# Designing a minibinder against a microsporidian high mobility group protein

The target is a high mobility group protein from Microsporidia, possibly a single domain of it: MSKKAHSNKPKRVASAYIRFTSEERKKEEERGAEKKSVAEWASEYSKKWASLPPEEKKRYIDEYKRDMIEYKKAMEEYKDTEEYKEMRLKKSNEKKAAENREKRPKKMRNVSPYNIFVSEMYKKKKSEGGFDFKEVASLASEQWKSMSEQSKEEYQRKADEKNRSRRGNENVVA

The starting design is an 80-residue minibinder: SSDELRDRLQEILQELMEKAQQEKDDKKAAFFALLLLFVSGDVKVSDDELRREFSRALKLIDDPKLKREFARVVAALASQ

Predicted starting complex, target first:
């Protein structure tokens, strides 16, 4: 049995645009620039990319192409390793186990009231132009803990309705 | 493989973003740029949200060849 304290899998290569945005974010951090929402900086950087001279875009594209060639070569060598073969065997065993579960009558996962609340908060934060999933999840947890039982019952009713709809679709017209 | 599908998806999204920029459609370009951030891992999103955003993206693709390839790659990733 090989020990897996460290993986030798080649690291995936970032696309030309992602390289550009990473460099721009680093420059802004070094200047102490104010943080922006993800939607704001996605819009800003797409415009900056569009305005780049073709020669500068070509630099990022050429870097990506060169690195992708090296990545593919390294991946071909990695596929001959025991680490890769063990990973493939593990995935094959997991797929067989999942297929055996599929042969049983399938039970749909129920949606919890908390999941509905988090989903609604995420949609709201997305529409406001700022979302970091970790920040949203942290805020949602705090608000849920402080929420009244009456308010939680509203989300319970939404969860019950959604879960009933999933089961009702099997044999009965709604 | 999953890595190859993700690499292809990034290439498709970048092409879509650049086509939207050529058309002067800033909102569509920003949307495809945001999806690039999700696919690259720079911004984490739930699988449900990502699936919904890919469905929206598919409806916004005008080029039939890119639309079919985007749909194929997304479907292949979901099956893994």
């Amino acid at each position: 049995m090989s020990k897996k304290a460290h993986s030798n899998k080649p690291k995936r290569v970032a696309s030309a645009y992602i390289r550009f945005t990473s460099e721009e974010r680093k420059k802004e951090e070094e200047r102490g620039a104010e943080k922006k929402s993800v939607a704001e900086w996605a819009s800003e950087y797409s415009k900056k990319w569009a305005s780049l001279p073709p020669e500068e875009k070509k630099r990022y594209i050429d870097e990506y192409k060169r690195d992708m060639i090296e990545y593919k070569k390294a991946m071909e060598e990695y596929k001959d390793t025991e680490e890769y073969k063990e990973m493939r065997l593990k995935k094959s065993n997991e797929k067989k186990a999942a297929e055996n579960r599929e042969k049983r009558p399938k039970k749909m996962r129920n949606v919890s009231p908390y999941n509905i609340f988090v989903s609604e908060m995420y949609k709201k934060k997305k529409s406001e132009g700022g979302f970091d999933f970790k920040e949203v999840a942290s805020l949602a947890s705090e608000q849920w803990k402080s929420m009244s039982e009456q308010s939680k019952e509203e989300y319970q009713r939404k969860a019950d309705e959604k879960n009933r709809s999933r089961r009702g679709n099997e044999n009965v017209v709604a | 493989s999953s890595d190859e599908l993700r690499d292809r998806l990034q290439e498709i999204l970048q092409e879509l973003m650049e086509k939207a920029q050529q058309e002067k459609d800033d909102k569509k370009a920003a949307f495809f740029a945001l999806l690039l951030l999700f696919v690259s891992g720079d911004v984490k999103v739930s699988d449900d949200e990502l699936r919904r955003e890919f469905s929206r993206a598919l409806k916004l693709i005008d080029d039939p060849k890119l639309k079919r390839e985007f749909a194929r790659v997304v479907a292949a990733l979901a099956s893994q």

All structures and effects on binding described here come from computational prediction, not from measurement in a laboratory.

Trial 1. The binder receives two replacements, Q to W at position 14 and E to M at position 49. Q14, in helix 1, hydrogen-bonds to the backbone of target Y17, while E49, in helix 3, has no stable contact. The variant scores below the starting design and cannot be placed reliably on the target. Tryptophan may be too bulky so near the target's backbone, though the two changes are not separated.

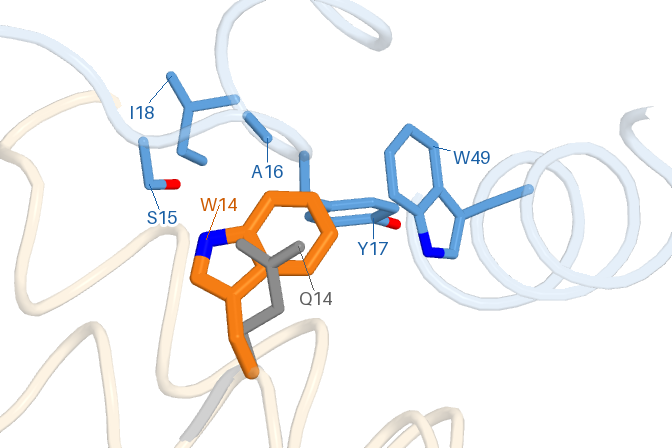
Q to W at position 14 near target S15, A16 and Y17, with the old side chain gray, the new one orange and target residues blue. Each close-up shows one of several predicted models, with close polar atoms joined by dashes; a bond that most other predictions lack is treated as absent in the text.

Trial 2. Helix 2 changes from A to L at position 29, which grazes target S46, and from S to T at position 40, which rests against target I18. Predicted affinity falls. No dependable binding arrangement emerges, so whether either larger side chain crowds the target remains unclear.

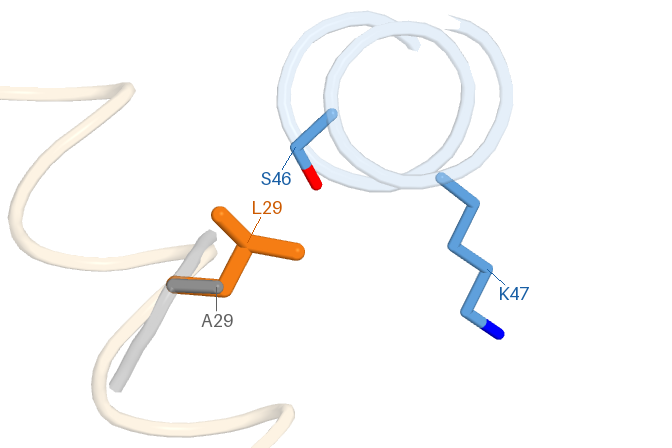
A to L at position 29, beside target S46 and K47.

Trial 3. S to T at position 40, next to target I18, is now paired with A to F at position 30, which lies against target S43. The pair is predicted to weaken binding, and the binder's placement is again uncertain. The phenyl ring may not fit, but the threonine shared with trial 2 could equally be responsible.

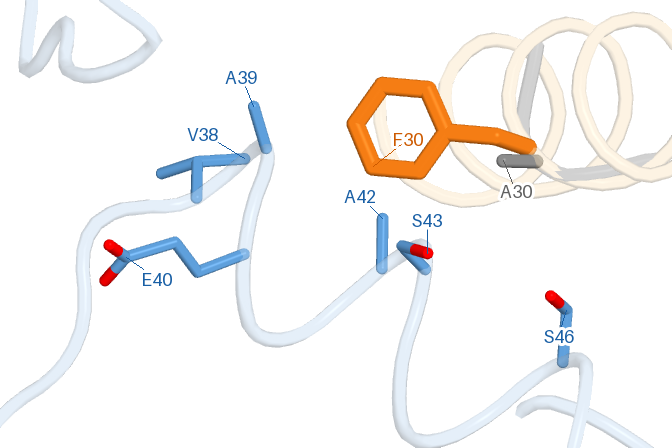
A to F at position 30, near target A42, S43 and S46.

Trial 4. The only replacement is M to I at position 17, where helix 1 meets the aromatic rings of target Y17 and W49. The modelled interface deteriorates, leaving no well-defined complex. Isoleucine is hydrophobic too, so shape is the likelier cause: it branches right beside the backbone, where methionine is slim.

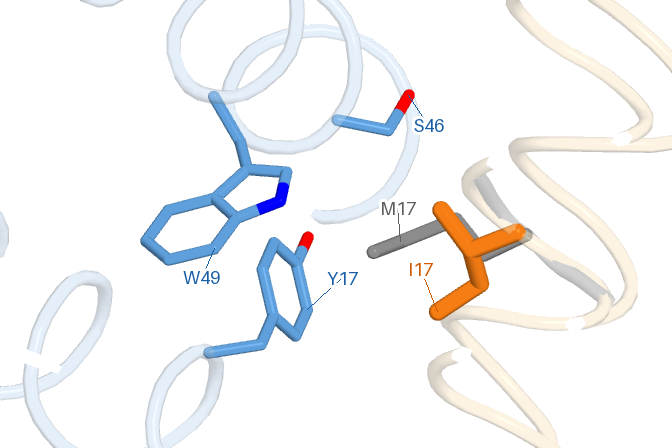
M to I at position 17, with target Y17, S46 and W49.

Trial 5. The same contact with target Y17 and W49 is tested with M to L at position 17. This variant scores above the starting design and becomes the working design. L17 keeps both aromatic partners. Elsewhere, binder Q10 gains a hydrogen bond to the backbone of target V13 and binder Q21 one to target K57, while binder D26 leaves target K47. Leucine branches farther out than isoleucine and is less flexible than methionine, which may let it settle better against the rings.

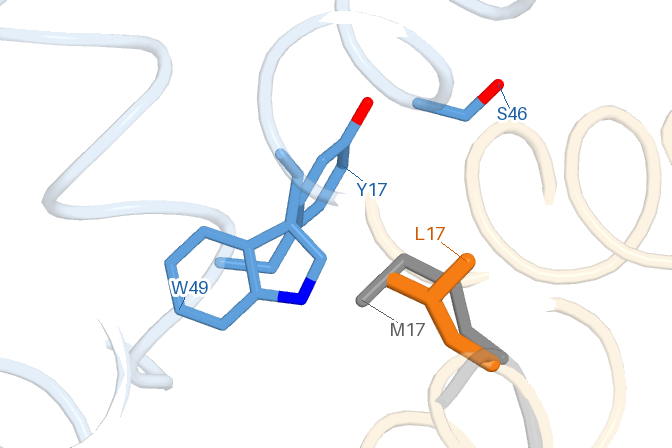
M to L at position 17, with target Y17, S46 and W49.

Trial 6. The replacements are Q to H at position 14 and R to T at position 68. Q14 bonds to the backbone of target Y17, and R68, in helix 4, has no lasting partner on the target. Predicted affinity falls sharply, and the model finds no convincing placement. As in trial 1, a rigid ring may suit position 14 poorly, although the second change could contribute.

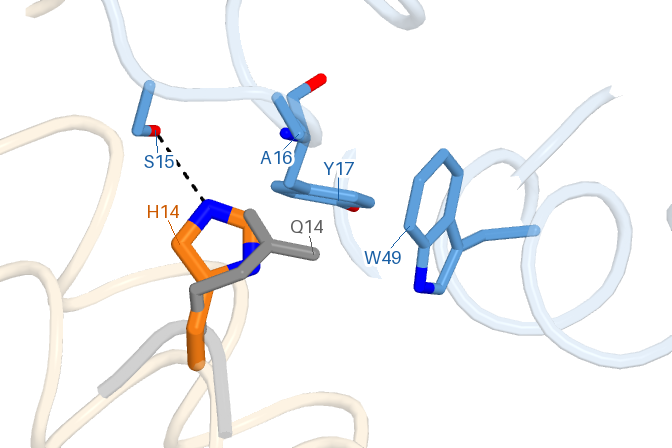
Q to H at position 14, near target S15, A16 and Y17.

Trial 7. Near the start of helix 1, the binder changes from D to Q at position 3. The aspartate forms a salt bridge with target K9 and lies against target R12. The variant scores far below the working design and has no reliable position on the target. Negative charge probably matters beside this basic loop, and neutral glutamine cannot supply it.

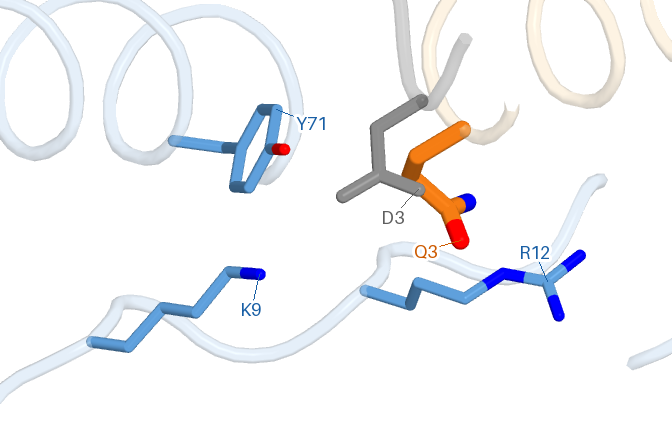
D to Q at position 3, with target K9, R12 and Y71.

Trial 8. Helix 2 takes A to I at position 30, next to target S43, and L to F at position 37, next to target I18. The modelled interface improves, and both replacements are carried forward. I30 reaches target A42 as well as S43, while F37 spreads across target Y17, I18, T21, V38, W41 and A42. The ring appears to fill a hydrophobic hollow between target helices, though the gain belongs to the pair.

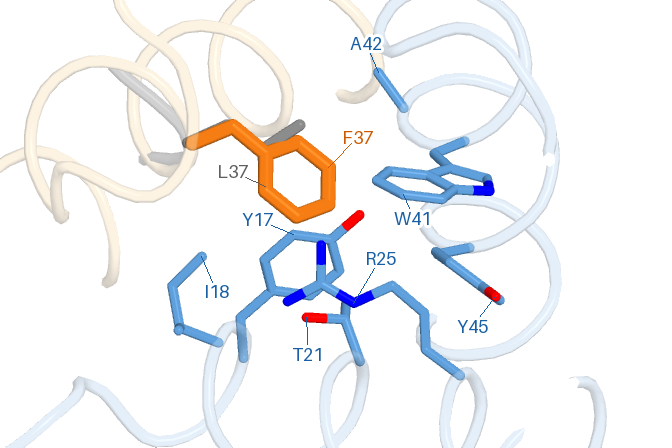
L to F at position 37, among target Y17, I18, T21, W41 and A42.

Trial 9. This trial combines D to M at position 7, in helix 1, with D to E at position 42, in the loop after helix 2. The aspartates form salt bridges with target R12 and R25, respectively. The combination is predicted to boost binding and joins the working design. M7 lies against target R12, V13, M68 and Y71, and binder D3 takes over the bridge to R12. E42 keeps its bridge and also touches target I18. Added nonpolar contact plausibly outweighs the hydrogen bonds that binder Q10 and Q14 lose to target V13 and S15.

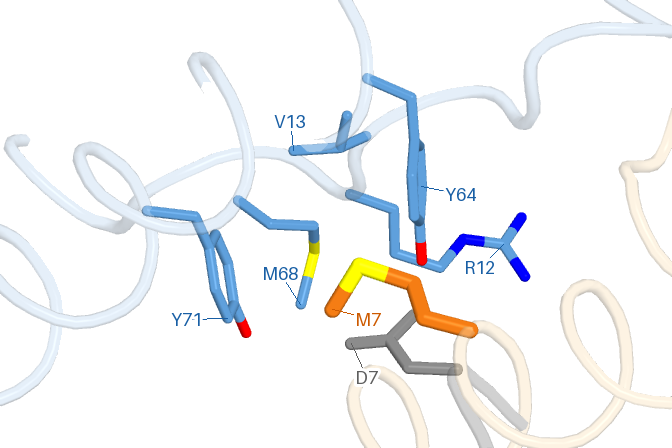
D to M at position 7, among target R12, V13, M68 and Y71.

Trial 10. The binder changes from L to Q at position 34, which contacts target V38 and A42, and from E to K at position 42, which pairs with target R25 and touches I18. Predicted affinity holds steady, and neither replacement is kept. Q34 retains only V38, K42 retains only I18, and binder F38 now meets target V38. The bridge to R25 seems dispensable, unless the new packing offsets its loss.

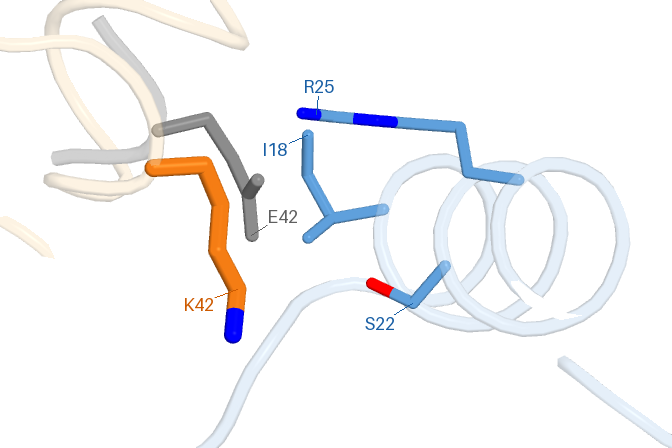
E to K at position 42, near target I18, S22 and R25.

Trial 11. The replacement is R to A at position 68, a helix 4 site with no persistent target contact. The variant scores level with the working design, which is retained. Alanine makes no contact either. The arginine thus appears unnecessary, which points to H14 as the likelier problem in trial 6.

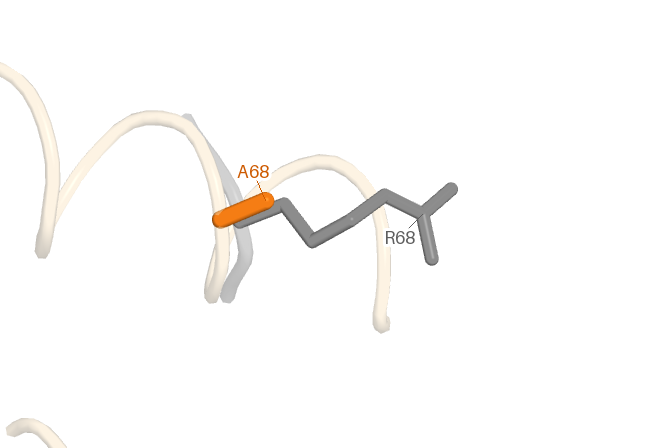
R to A at position 68, with no target residue close enough to be drawn.

Trial 12. Helix 1 changes from Q to N at position 21, where glutamine hydrogen-bonds to the backbone of target S46 and rests on A50. Predicted binding is essentially unchanged, so glutamine stays. The shorter asparagine keeps the A50 contact but loses the hydrogen bond, suggesting that this bond adds little.

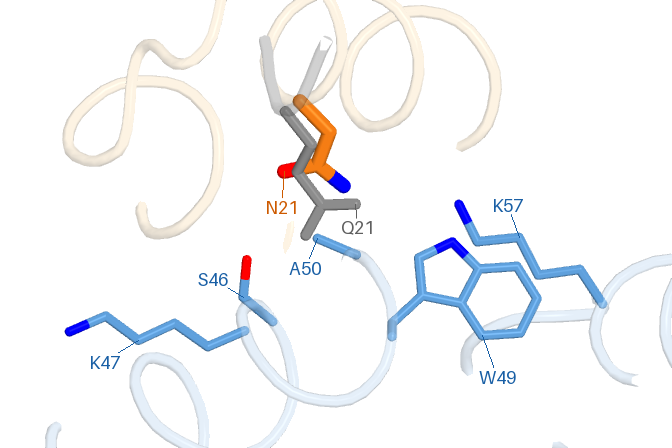
Q to N at position 21, near target S46, A50 and K57.

Trial 13. The same contacts with target S46 and A50 are probed by Q to V at position 21. The modelled interface is about as good as before, and valine is not adopted. It touches A50, while binder Q14 regains its hydrogen bond to target S15. Position 21 seems to accept polar and nonpolar side chains alike.

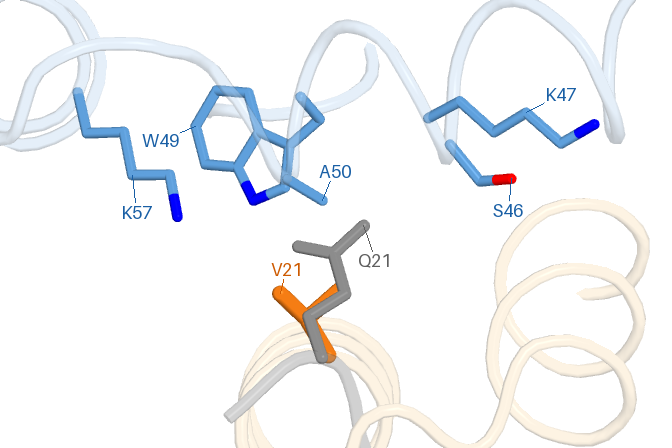
Q to V at position 21, near target S46, A50 and K57.

Trial 14. The replacements are Q to H at position 10, L to I at position 36 and E to Q at position 42. The old residues respectively bond to the backbone of target S15, lie against target Y17 and I18, and pair with target R25 while touching I18. The variant scores on a par with the working design and is set aside. H10 only brushes S15 and I18, I36 keeps both partners, and Q42 hydrogen-bonds to R25. Binder E18 and I30 lose some packing. Charge at position 42 again looks optional.

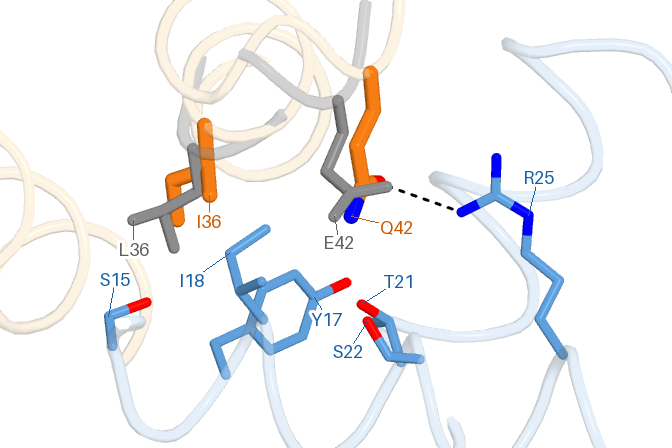
E to Q at position 42 and L to I at position 36, near target Y17, I18 and R25.

Trial 15. The binder takes R to A at position 6, which lies against the like-charged target R12, and L to A at position 35, which has no regular target contact. Predicted affinity barely moves, and the working design stands. A6 hardly reaches R12, binder D3 loses its bridge to that arginine, and binder Q14 bonds to target S15. Any relief from repulsion may be cancelled by the lost contacts.

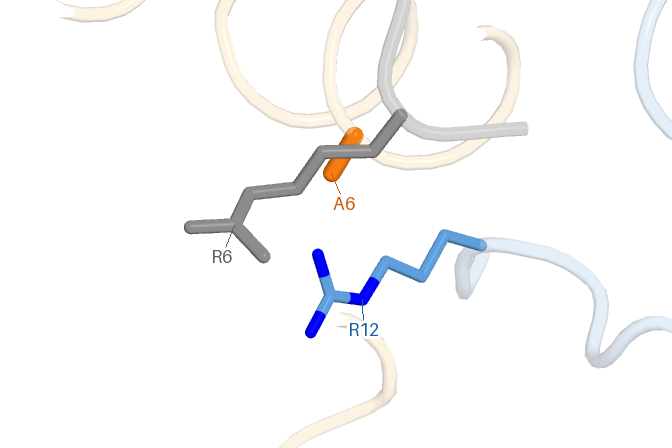
R to A at position 6, beside target R12.

Trial 16. The changes are E to P at position 18 and F to I at position 37. E18 hydrogen-bonds to and rests on target W49 and forms a salt bridge with target K57, while F37 sits among target I18, T21, W41 and A42. The pair is predicted to diminish binding and is dropped. P18 makes no stable contact, and I37 touches only target V38 and A42. New hydrogen bonds from binder Q10 and E42 apparently do not compensate. Proline may also disturb helix 1, so the loss cannot be assigned to one site.

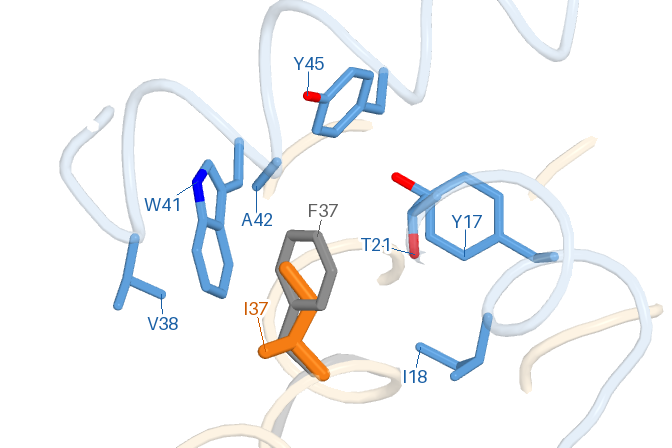
F to I at position 37, among target I18, T21, V38, W41 and A42.

Trial 17. The replacements are Q to D at position 14, S to A at position 40 and R to K at position 51. Q14 lies against target Y17 and bonds to its backbone, S40 touches target I18, and R51, in helix 3, has no consistent contact. Predicted affinity rises, and all three enter the working design. D14 hydrogen-bonds to target S15 and the backbone of A16 and Y17. A40 stays on I18, K51 remains unengaged, and binder E18, I30 and E42 lose some packing. A short carboxylate suits the exposed backbone NH groups at the start of a helix, making D14 a plausible, though not isolated, source of the gain.

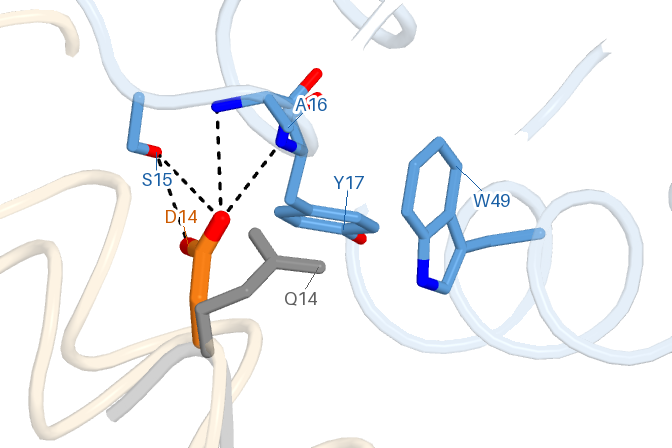
Q to D at position 14, near target S15, A16 and Y17.

Trial 18. A binder loop changes from S to T at position 46, which has no lasting contact with the target. The variant scores about the same as the working design, so serine remains. Threonine also stays clear of the target, and a new hydrogen bond from the backbone of binder A40 to target R12 brings no evident benefit.

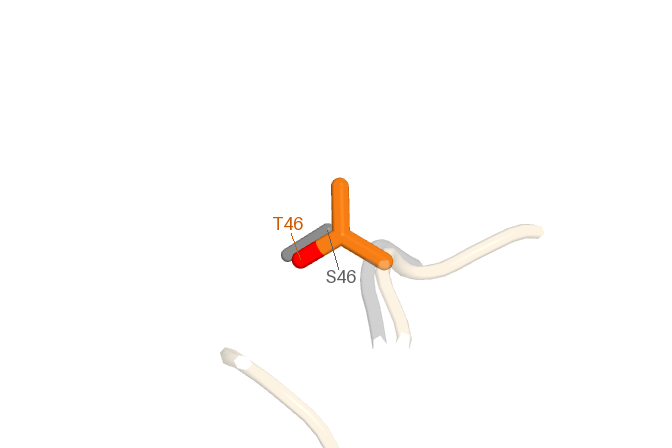
S to T at position 46, with no target residue close enough to be drawn.

The best design overall comes from trial 17. It scores far above the starting design, and its interface is predicted with confidence. It differs from the start in carrying M7, D14, L17, I30, F37, A40, E42 and K51: SSDELRMRLQEILDELLEKAQQEKDDKKAIFFALLLFFVAGEVKVSDDELKREFSRALKLIDDPKLKREFARVVAALASQ

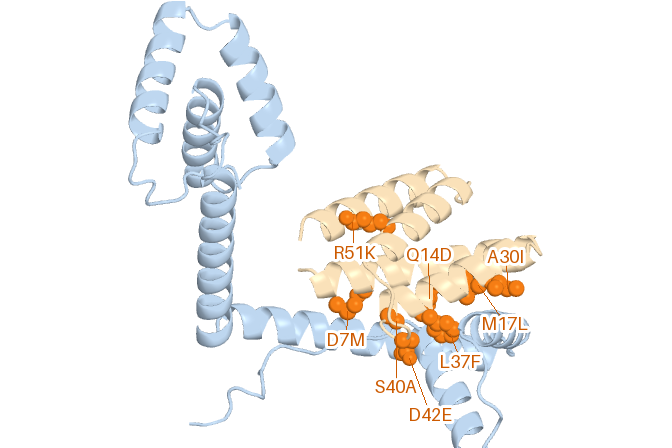
The final complex, with the target pale blue, the binder pale orange and the side chains that differ from the start as orange spheres.

Against this target, the predictions favor a binder that combines hydrophobic packing with well-placed acidic groups on its first two helices. The clearest evidence, from single replacements, supports aspartate at binder position 3 beside target K9 and R12, and leucine at position 17 against target Y17. Evidence from combined replacements favors methionine at 7 against target V13, M68 and Y71, aspartate at 14 facing target S15 to Y17, and glutamate at 18 for target W49 and K57. On helix 2, it favors isoleucine at 30 against target S43, phenylalanine at 37 among target I18, T21, W41 and A42, and a small residue at 40 against target I18. Binder positions 21, 42, 46 and 68 appear more tolerant.

The predictions argue against glutamine at binder position 3 and isoleucine at 17. Less certainly, because each came with another change, they also disfavor rings at 14, proline at 18, leucine at 29, phenylalanine at 30, isoleucine at 37 and threonine at 40.